Engineer: The target is a stress-response A/B barrel domain-containing protein from Alphaproteobacteria.

Target sequence: MTVQHIVMLEFNDGVDEDTRMTSLRAVEGLKDKIDGIERIESGKDFSGRAGEFTHAVIVTMRDREVLSAYGPHPAHKEVQGLLGPVVKTLWVIDFEPS

Starting minibinder: GLTITPVAKLTTVKIDGVTYNIYLVTLTDDDGNEETVSALVDADKTLPTFTVDEFEDKEADIDGNKRPVLLVVRKGDLPVILHKDANF

Structure prediction before any mutation:
């Protein structure tokens, strides 16, 4: 059963657009560094209903074992460190499609 | 004291018109406990290993480990801005 790892995030107001895009590219780059990630997609909200959140990331993983390896993976930890200074708020939902 | 040890320079960012280098650093307390965090340093400076001269909190993260925490420490006149990792 695939796992959908969903991130909604708000960048800090002072972060310029080039940095925002570079940050999202670094997250997307995890697909090439962590076995079992099937797809990563990210994008800017256009709904007007996301409150303060500005962007979303969807990570599709092969199974829960990939999710368990993803958390402590050195490549993931590096991207977590890169995002720490530039993300104001984020929320995570993990689910298996019903 | 708290000892800050650079591990790697990750990238350069611009926040509120200021250009910073982001370093991955290890924080070591007097008991030898270690934590890895991000450090922002003015882009024209190099971050050395140092033990903290003084603290200044700019803003506390009330919900703990779920949000970035901004803490300023200093090596003499060099401010080093510490952030928790993004939890995703």
């Amino acid at each position: 059963m695939t796992v959908q790892h969903i991130v909604m995030l708000e960048f800090n107001d002072g972060v310029d657009e080039d940095t925002r895009m570079t940050s999202l590219r670094a997250v997307e780059g995890l697909k090439d560094k962590i076995d079992g990630i099937e797809r990563i997609e990210s994008g800017k909200d256009f709904s007007g209903r996301a409150g303060e959140f500005t962007h979303a990331v969807i990570v599709t993983m092969r199974d829960r074992e990939v999710l368990s390896a993803y958390g402590p993976h050195p490549a993931h930890k590096e991207v977590q460190g890169l995002l720490g200074p530039v993300v104001k708020t984020l929320w995570v939902i993990d689910f298996e499609p019903s | 004291g708290l000892t800050i040890t650079p591990v790697a320079k990750l990238t350069t960012v611009k926040i509120d018109g200021v250009t910073y280098n982001i370093y991955l650093v290890t924080l070591t307390d007097d008991d030898g406990n270690e934590e890895t965090v991000s450090a922002l340093v003015d882009a024209d400076k190099t971050l050395p290993t140092f033990t903290v001269d003084e603290f200044e909190d700019k803003e506390a993260d009330i919900d703990g480990n779920k949000r970035p925490v901004l803490l300023v420490v200093r090596k003499g006149d060099l401010p080093v801005i510490l952030h928790k990792d993004a939890n995703f």

Analyst: All structures and changes in binding here are computed, not measured.

Engineer: The first round is L40Y, in the binder's third strand. What happens?

Analyst: Predicted binding is greatly reduced. The leucine rests against target P85, whereas the tyrosine variant cannot be placed reliably. An aromatic ring may be too bulky beside that proline.

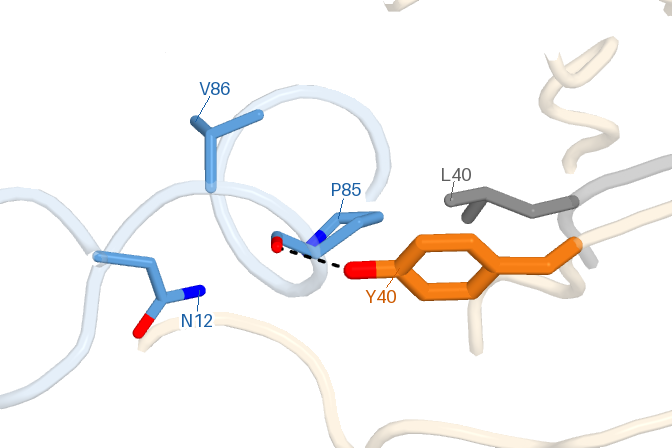
L40Y, with the old side chain gray, the new one orange, and target N12, P85 and V86 blue. Only one of the repeated predictions is pictured each time, with dashes for its possible hydrogen bonds; the discussion ignores those that don't recur across predictions.

Engineer: What about F88N, at the binder's C-terminus?

Analyst: It scores below the starting design. Phenylalanine nestles among target V7, V27, H76, V79, Q80, L83 and L90, a largely hydrophobic pocket. Asparagine leaves the binding mode uncertain and is probably too polar for those surroundings.

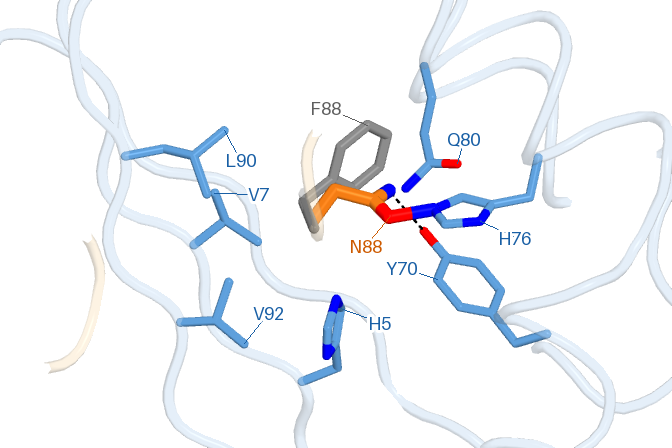
F88N with target H5, V7, Y70, H76, Q80, L90 and V92.

Engineer: And N87H, next door in the binder's tail?

Analyst: The modelled interface deteriorates. Asparagine only grazes target Q80, L90 and V92, and the variant has no dependable placement, so the contacts do not explain the loss.

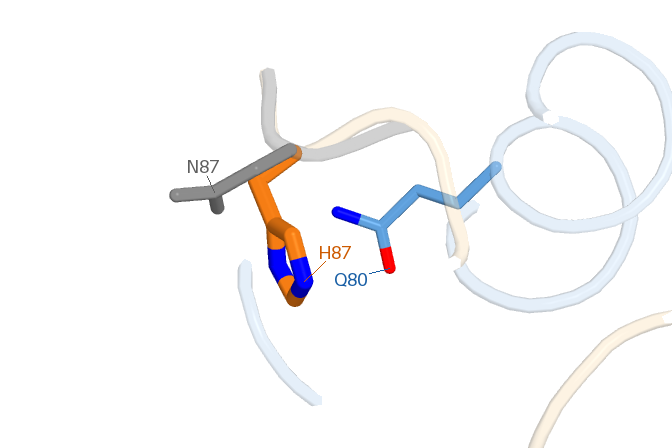
N87H beside target Q80.

Engineer: How does L40F fare in the third strand?

Analyst: It is predicted to bind far worse. Leucine's contact with target P85 again gives way to an uncertain complex. Phenylalanine lacks tyrosine's hydroxyl, which points to the ring's size or shape as their shared problem.

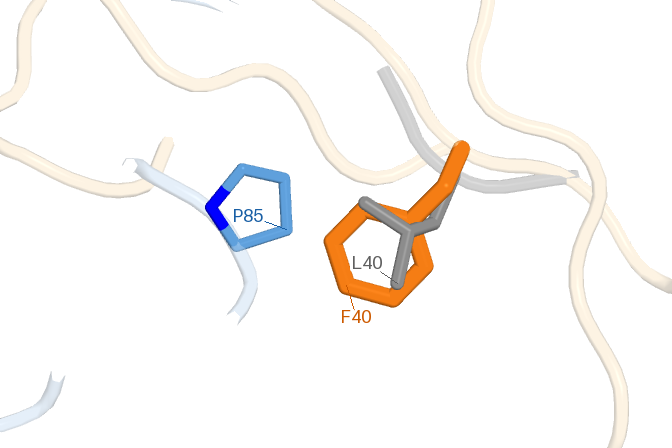
L40F beside target P85.

Engineer: What does I22E do in the second strand?

Analyst: It is predicted to be very damaging. Isoleucine also lies against target P85, and the variant has no well-defined fit. Burying a carboxylate against the nonpolar proline ring would plausibly be costly.

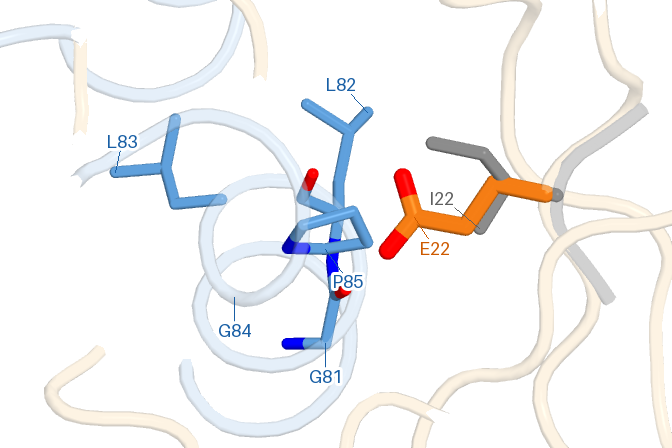
I22E laid onto the earlier design's pose, with target G81, L82, L83, G84 and P85.

Engineer: And A86N, in the tail?

Analyst: Predicted binding is essentially unchanged. Alanine touches target L83 and hydrogen-bonds to target Q80 through its backbone. Asparagine gives up the L83 contact but still bonds to Q80, perhaps offsetting the loss of binder D85's contact and binder F88's backbone bond with that glutamine. The starting design remains the current lead.

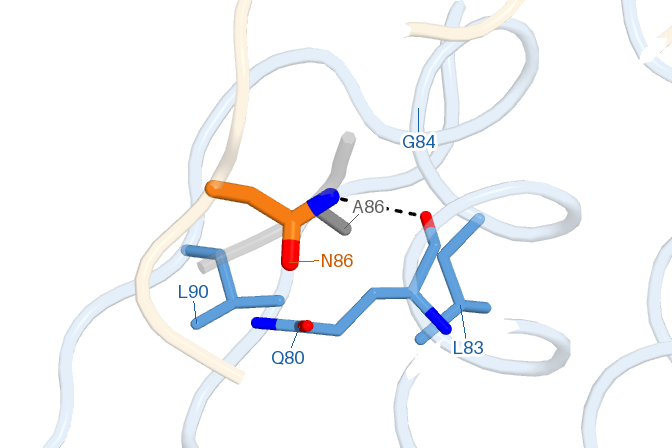
A86N with target Q80, L83, G84 and L90.

Engineer: What comes of I15N, in the first strand?

Analyst: Predicted binding is reduced. Isoleucine leans on G14 and V15 in a target loop, while the variant's position is unclear. A polar amide probably covers that patch less well.

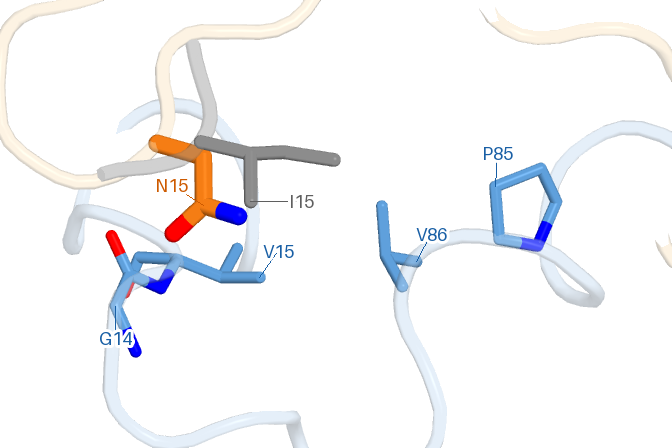
I15N with target G14, V15, P85 and V86.

Engineer: How about K84R, where the tail begins?

Analyst: It is predicted to be tolerated, with no gain to carry forward. Both side chains are positive, and either residue merely brushes target G84.

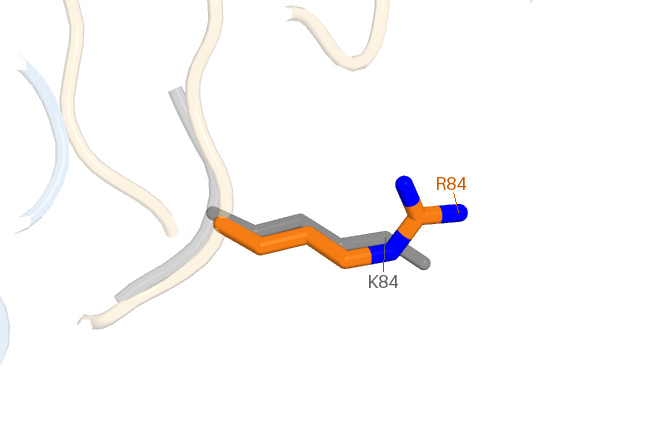
K84R, with no target residue close enough to be drawn.

Engineer: What does F88H do at the terminus?

Analyst: This variant is predicted to bind worse. Phenylalanine's pocket contacts are replaced by no clear arrangement. Histidine keeps a flat ring but adds polar nitrogens, suggesting that a ring alone is not enough.

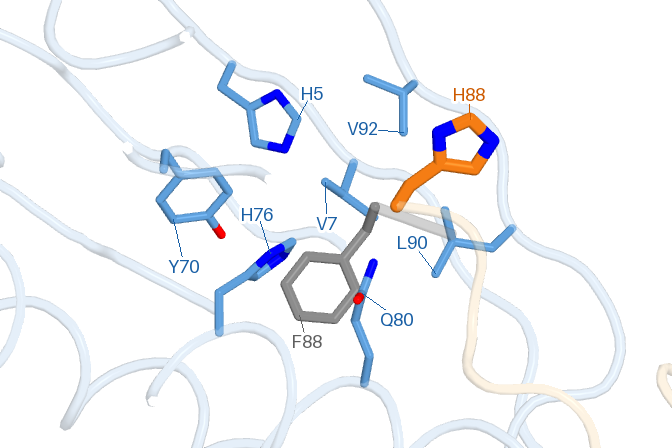
F88H with target H5, V7, Y70, H76, Q80, L90 and V92.

Engineer: And F88Q?

Analyst: It scores below the current lead, and its placement is unresolved. Glutamine reaches farther than asparagine, but its amide seems similarly ill-suited to the target valines and leucines around phenylalanine.

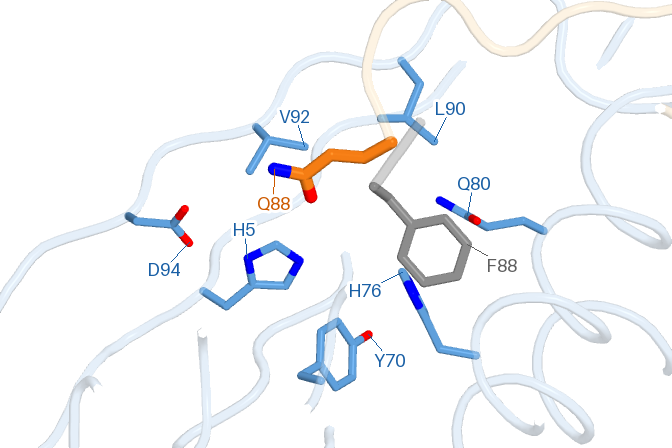
F88Q with target H5, Y70, H76, Q80, L90, V92 and D94.

Engineer: What happens with T11S, in the first strand?

Analyst: Predicted binding holds about level. Serine keeps threonine's contact with target L82, so the extra methyl group appears dispensable. The current lead retains threonine.

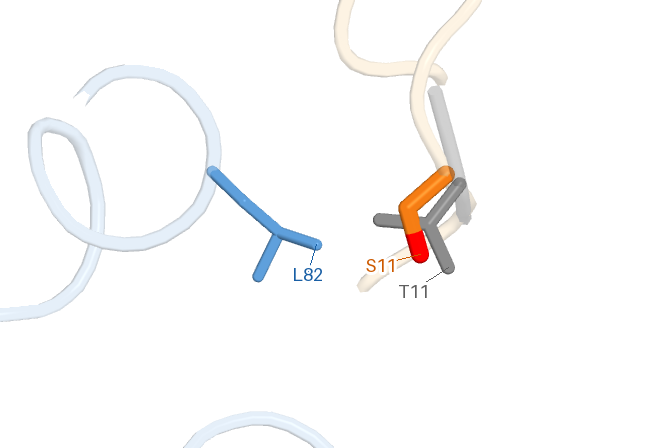
T11S beside target L82.

Engineer: How does D85L fare in the tail?

Analyst: Predicted binding is greatly improved, and this becomes the current lead. Leucine lies against target Q80, as aspartate does. Nearby, binder A86 now nestles against Q80 too, and binder F88 reaches target Y70 while losing its backbone hydrogen bond to Q80. An uncharged side chain may shed water more easily here and let the tail settle more snugly.

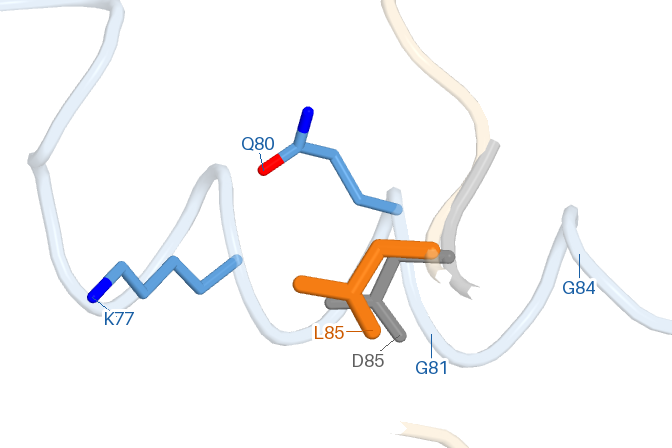
D85L with target K77, Q80, G81 and G84.

Engineer: With that leucine in place, what does S38N do in the third strand?

Analyst: The modelled interface deteriorates sharply. Serine fits against target G81 and P85 and hydrogen-bonds to the G81 backbone. With asparagine, no trustworthy arrangement emerges. Glycine lets the binder come very close to this helix, probably leaving room for only a small side chain.

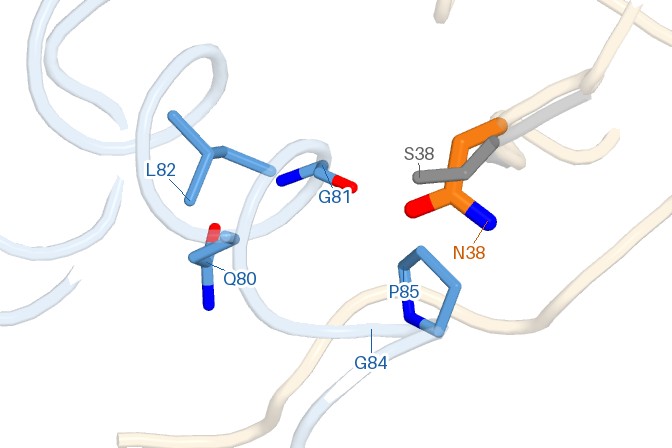
S38N with target Q80, G81, L82, G84 and P85.

Engineer: And L85E, back in the tail?

Analyst: It scores far below the current lead. Glutamate keeps the contact with target Q80 and adds a salt bridge to target K77, while binder F88 regains its backbone bond to Q80. However, binder S38, H83 and A86 lose their close packing with target G81, G84 and Q80, respectively. Both acidic residues trail leucine, suggesting that negative charge costs more here than a salt bridge repays.

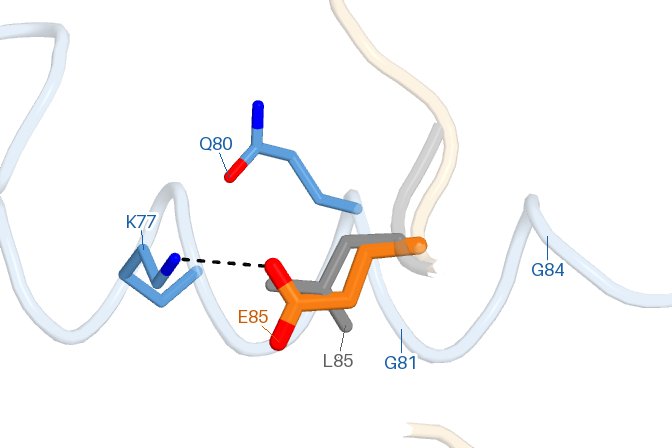
L85E with target K77, Q80, G81 and G84.

Engineer: What about A8K, in the first strand?

Analyst: The mutation is predicted to be advantageous and joins D85L in the current lead. Alanine makes no consistent contact, whereas lysine lies along target E78 and forms a salt bridge with it. Its length and positive charge apparently extend the interface to an acidic side chain beyond alanine's reach.

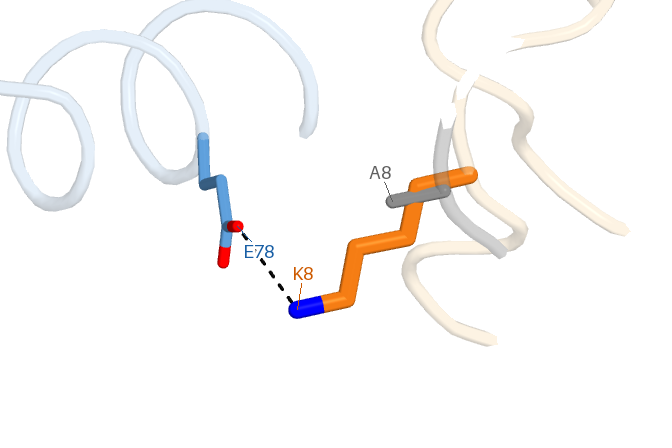
A8K beside target E78.

Engineer: How does F88Y compare at the terminus?

Analyst: It is predicted to bind far worse. Tyrosine keeps most pocket contacts and the backbone hydrogen bond to target H76, but loses target L30 and Y70, which phenylalanine touches in the current lead. Those losses alone may not explain the drop; a likelier cause is a polar hydroxyl in a hydrophobic space.

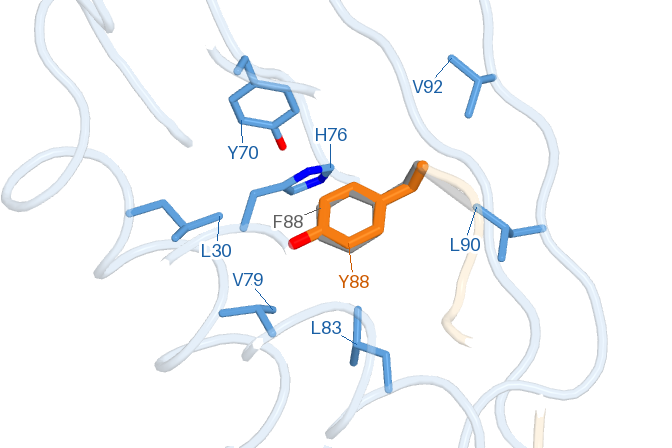
F88Y with target L30, Y70, H76, V79, L83, L90 and V92.

Engineer: And D16N, in the loop after the first strand?

Analyst: It scores about level with the current lead and is not kept. The hydrogen bond to target G14 runs between backbones and survives the swap. Binder R67 comes near the similarly charged target K88, with no evident net penalty.

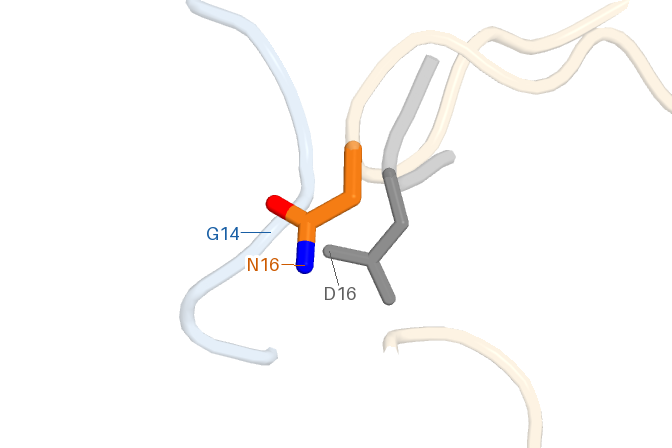
D16N beside target G14.

Engineer: What does F88L do at the terminus?

Analyst: It is predicted to be tolerated, though phenylalanine stays in the current lead. Leucine loses target L30, Y70 and L90 but keeps V7, V27, V79, Q80 and L83, plus the backbone bond to H76. This suggests that the pocket depends more on hydrophobicity than on an aromatic ring.

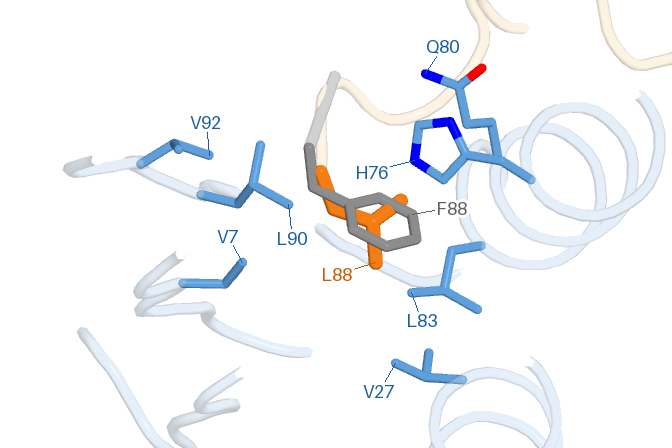
F88L with target V7, V27, H76, Q80, L83, L90 and V92.

Engineer: How about K66Y, in another binder loop?

Analyst: Predicted binding is reduced. Lysine only skims target K88, and tyrosine makes similarly faint contact with target K88, T89 and L90. Such light contacts offer no clear explanation.

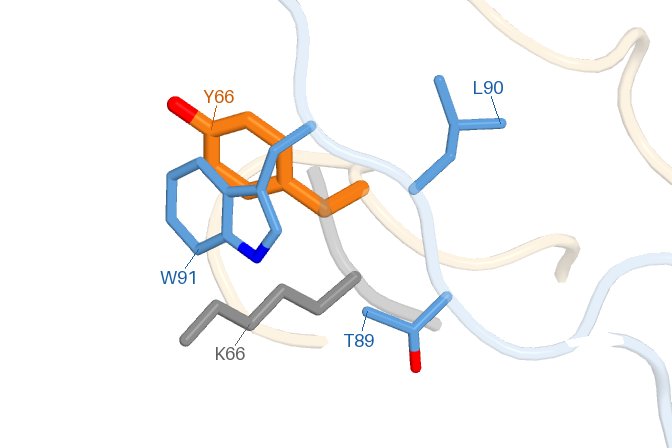
K66Y with target T89, L90 and W91.

Engineer: Which design ranks highest overall?

Analyst: The one carrying A8K+D85L, which is predicted to bind far better than the start.

Its sequence is: GLTITPVKKLTTVKIDGVTYNIYLVTLTDDDGNEETVSALVDADKTLPTFTVDEFEDKEADIDGNKRPVLLVVRKGDLPVILHKLANF

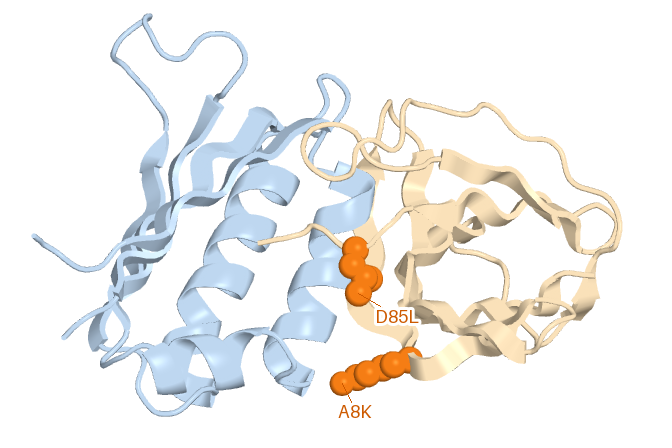
The final complex, with the target pale blue, the binder pale orange, and the side chains changed by A8K+D85L as orange spheres.

Engineer: What does this target want from a binder?

Analyst: The predictions favor strands that cover the target helix around G81 and P85, with a tail that fills the neighboring hydrophobic pocket. At binder position 88, that means phenylalanine or leucine, avoiding asparagine, glutamine, histidine and tyrosine.

Against the helix, they favor a small hydrogen-bonding serine at binder position 38 and aliphatic side chains at 22 and 40. A larger amide at 38, negative charge at 22 and aromatic rings at 40 all carry large predicted penalties. Binder position 15 also does better with isoleucine than asparagine.

Charge depends on location. Lysine is favored at binder position 8, opposite target E78, but binder position 85 prefers leucine to either acidic residue, even with a salt bridge available. Binder positions 16 and 86, which hydrogen-bond through their backbones, both accept asparagine. Light contact does not guarantee freedom, however: the predictions favor keeping binder N87 over histidine and binder K66 over tyrosine.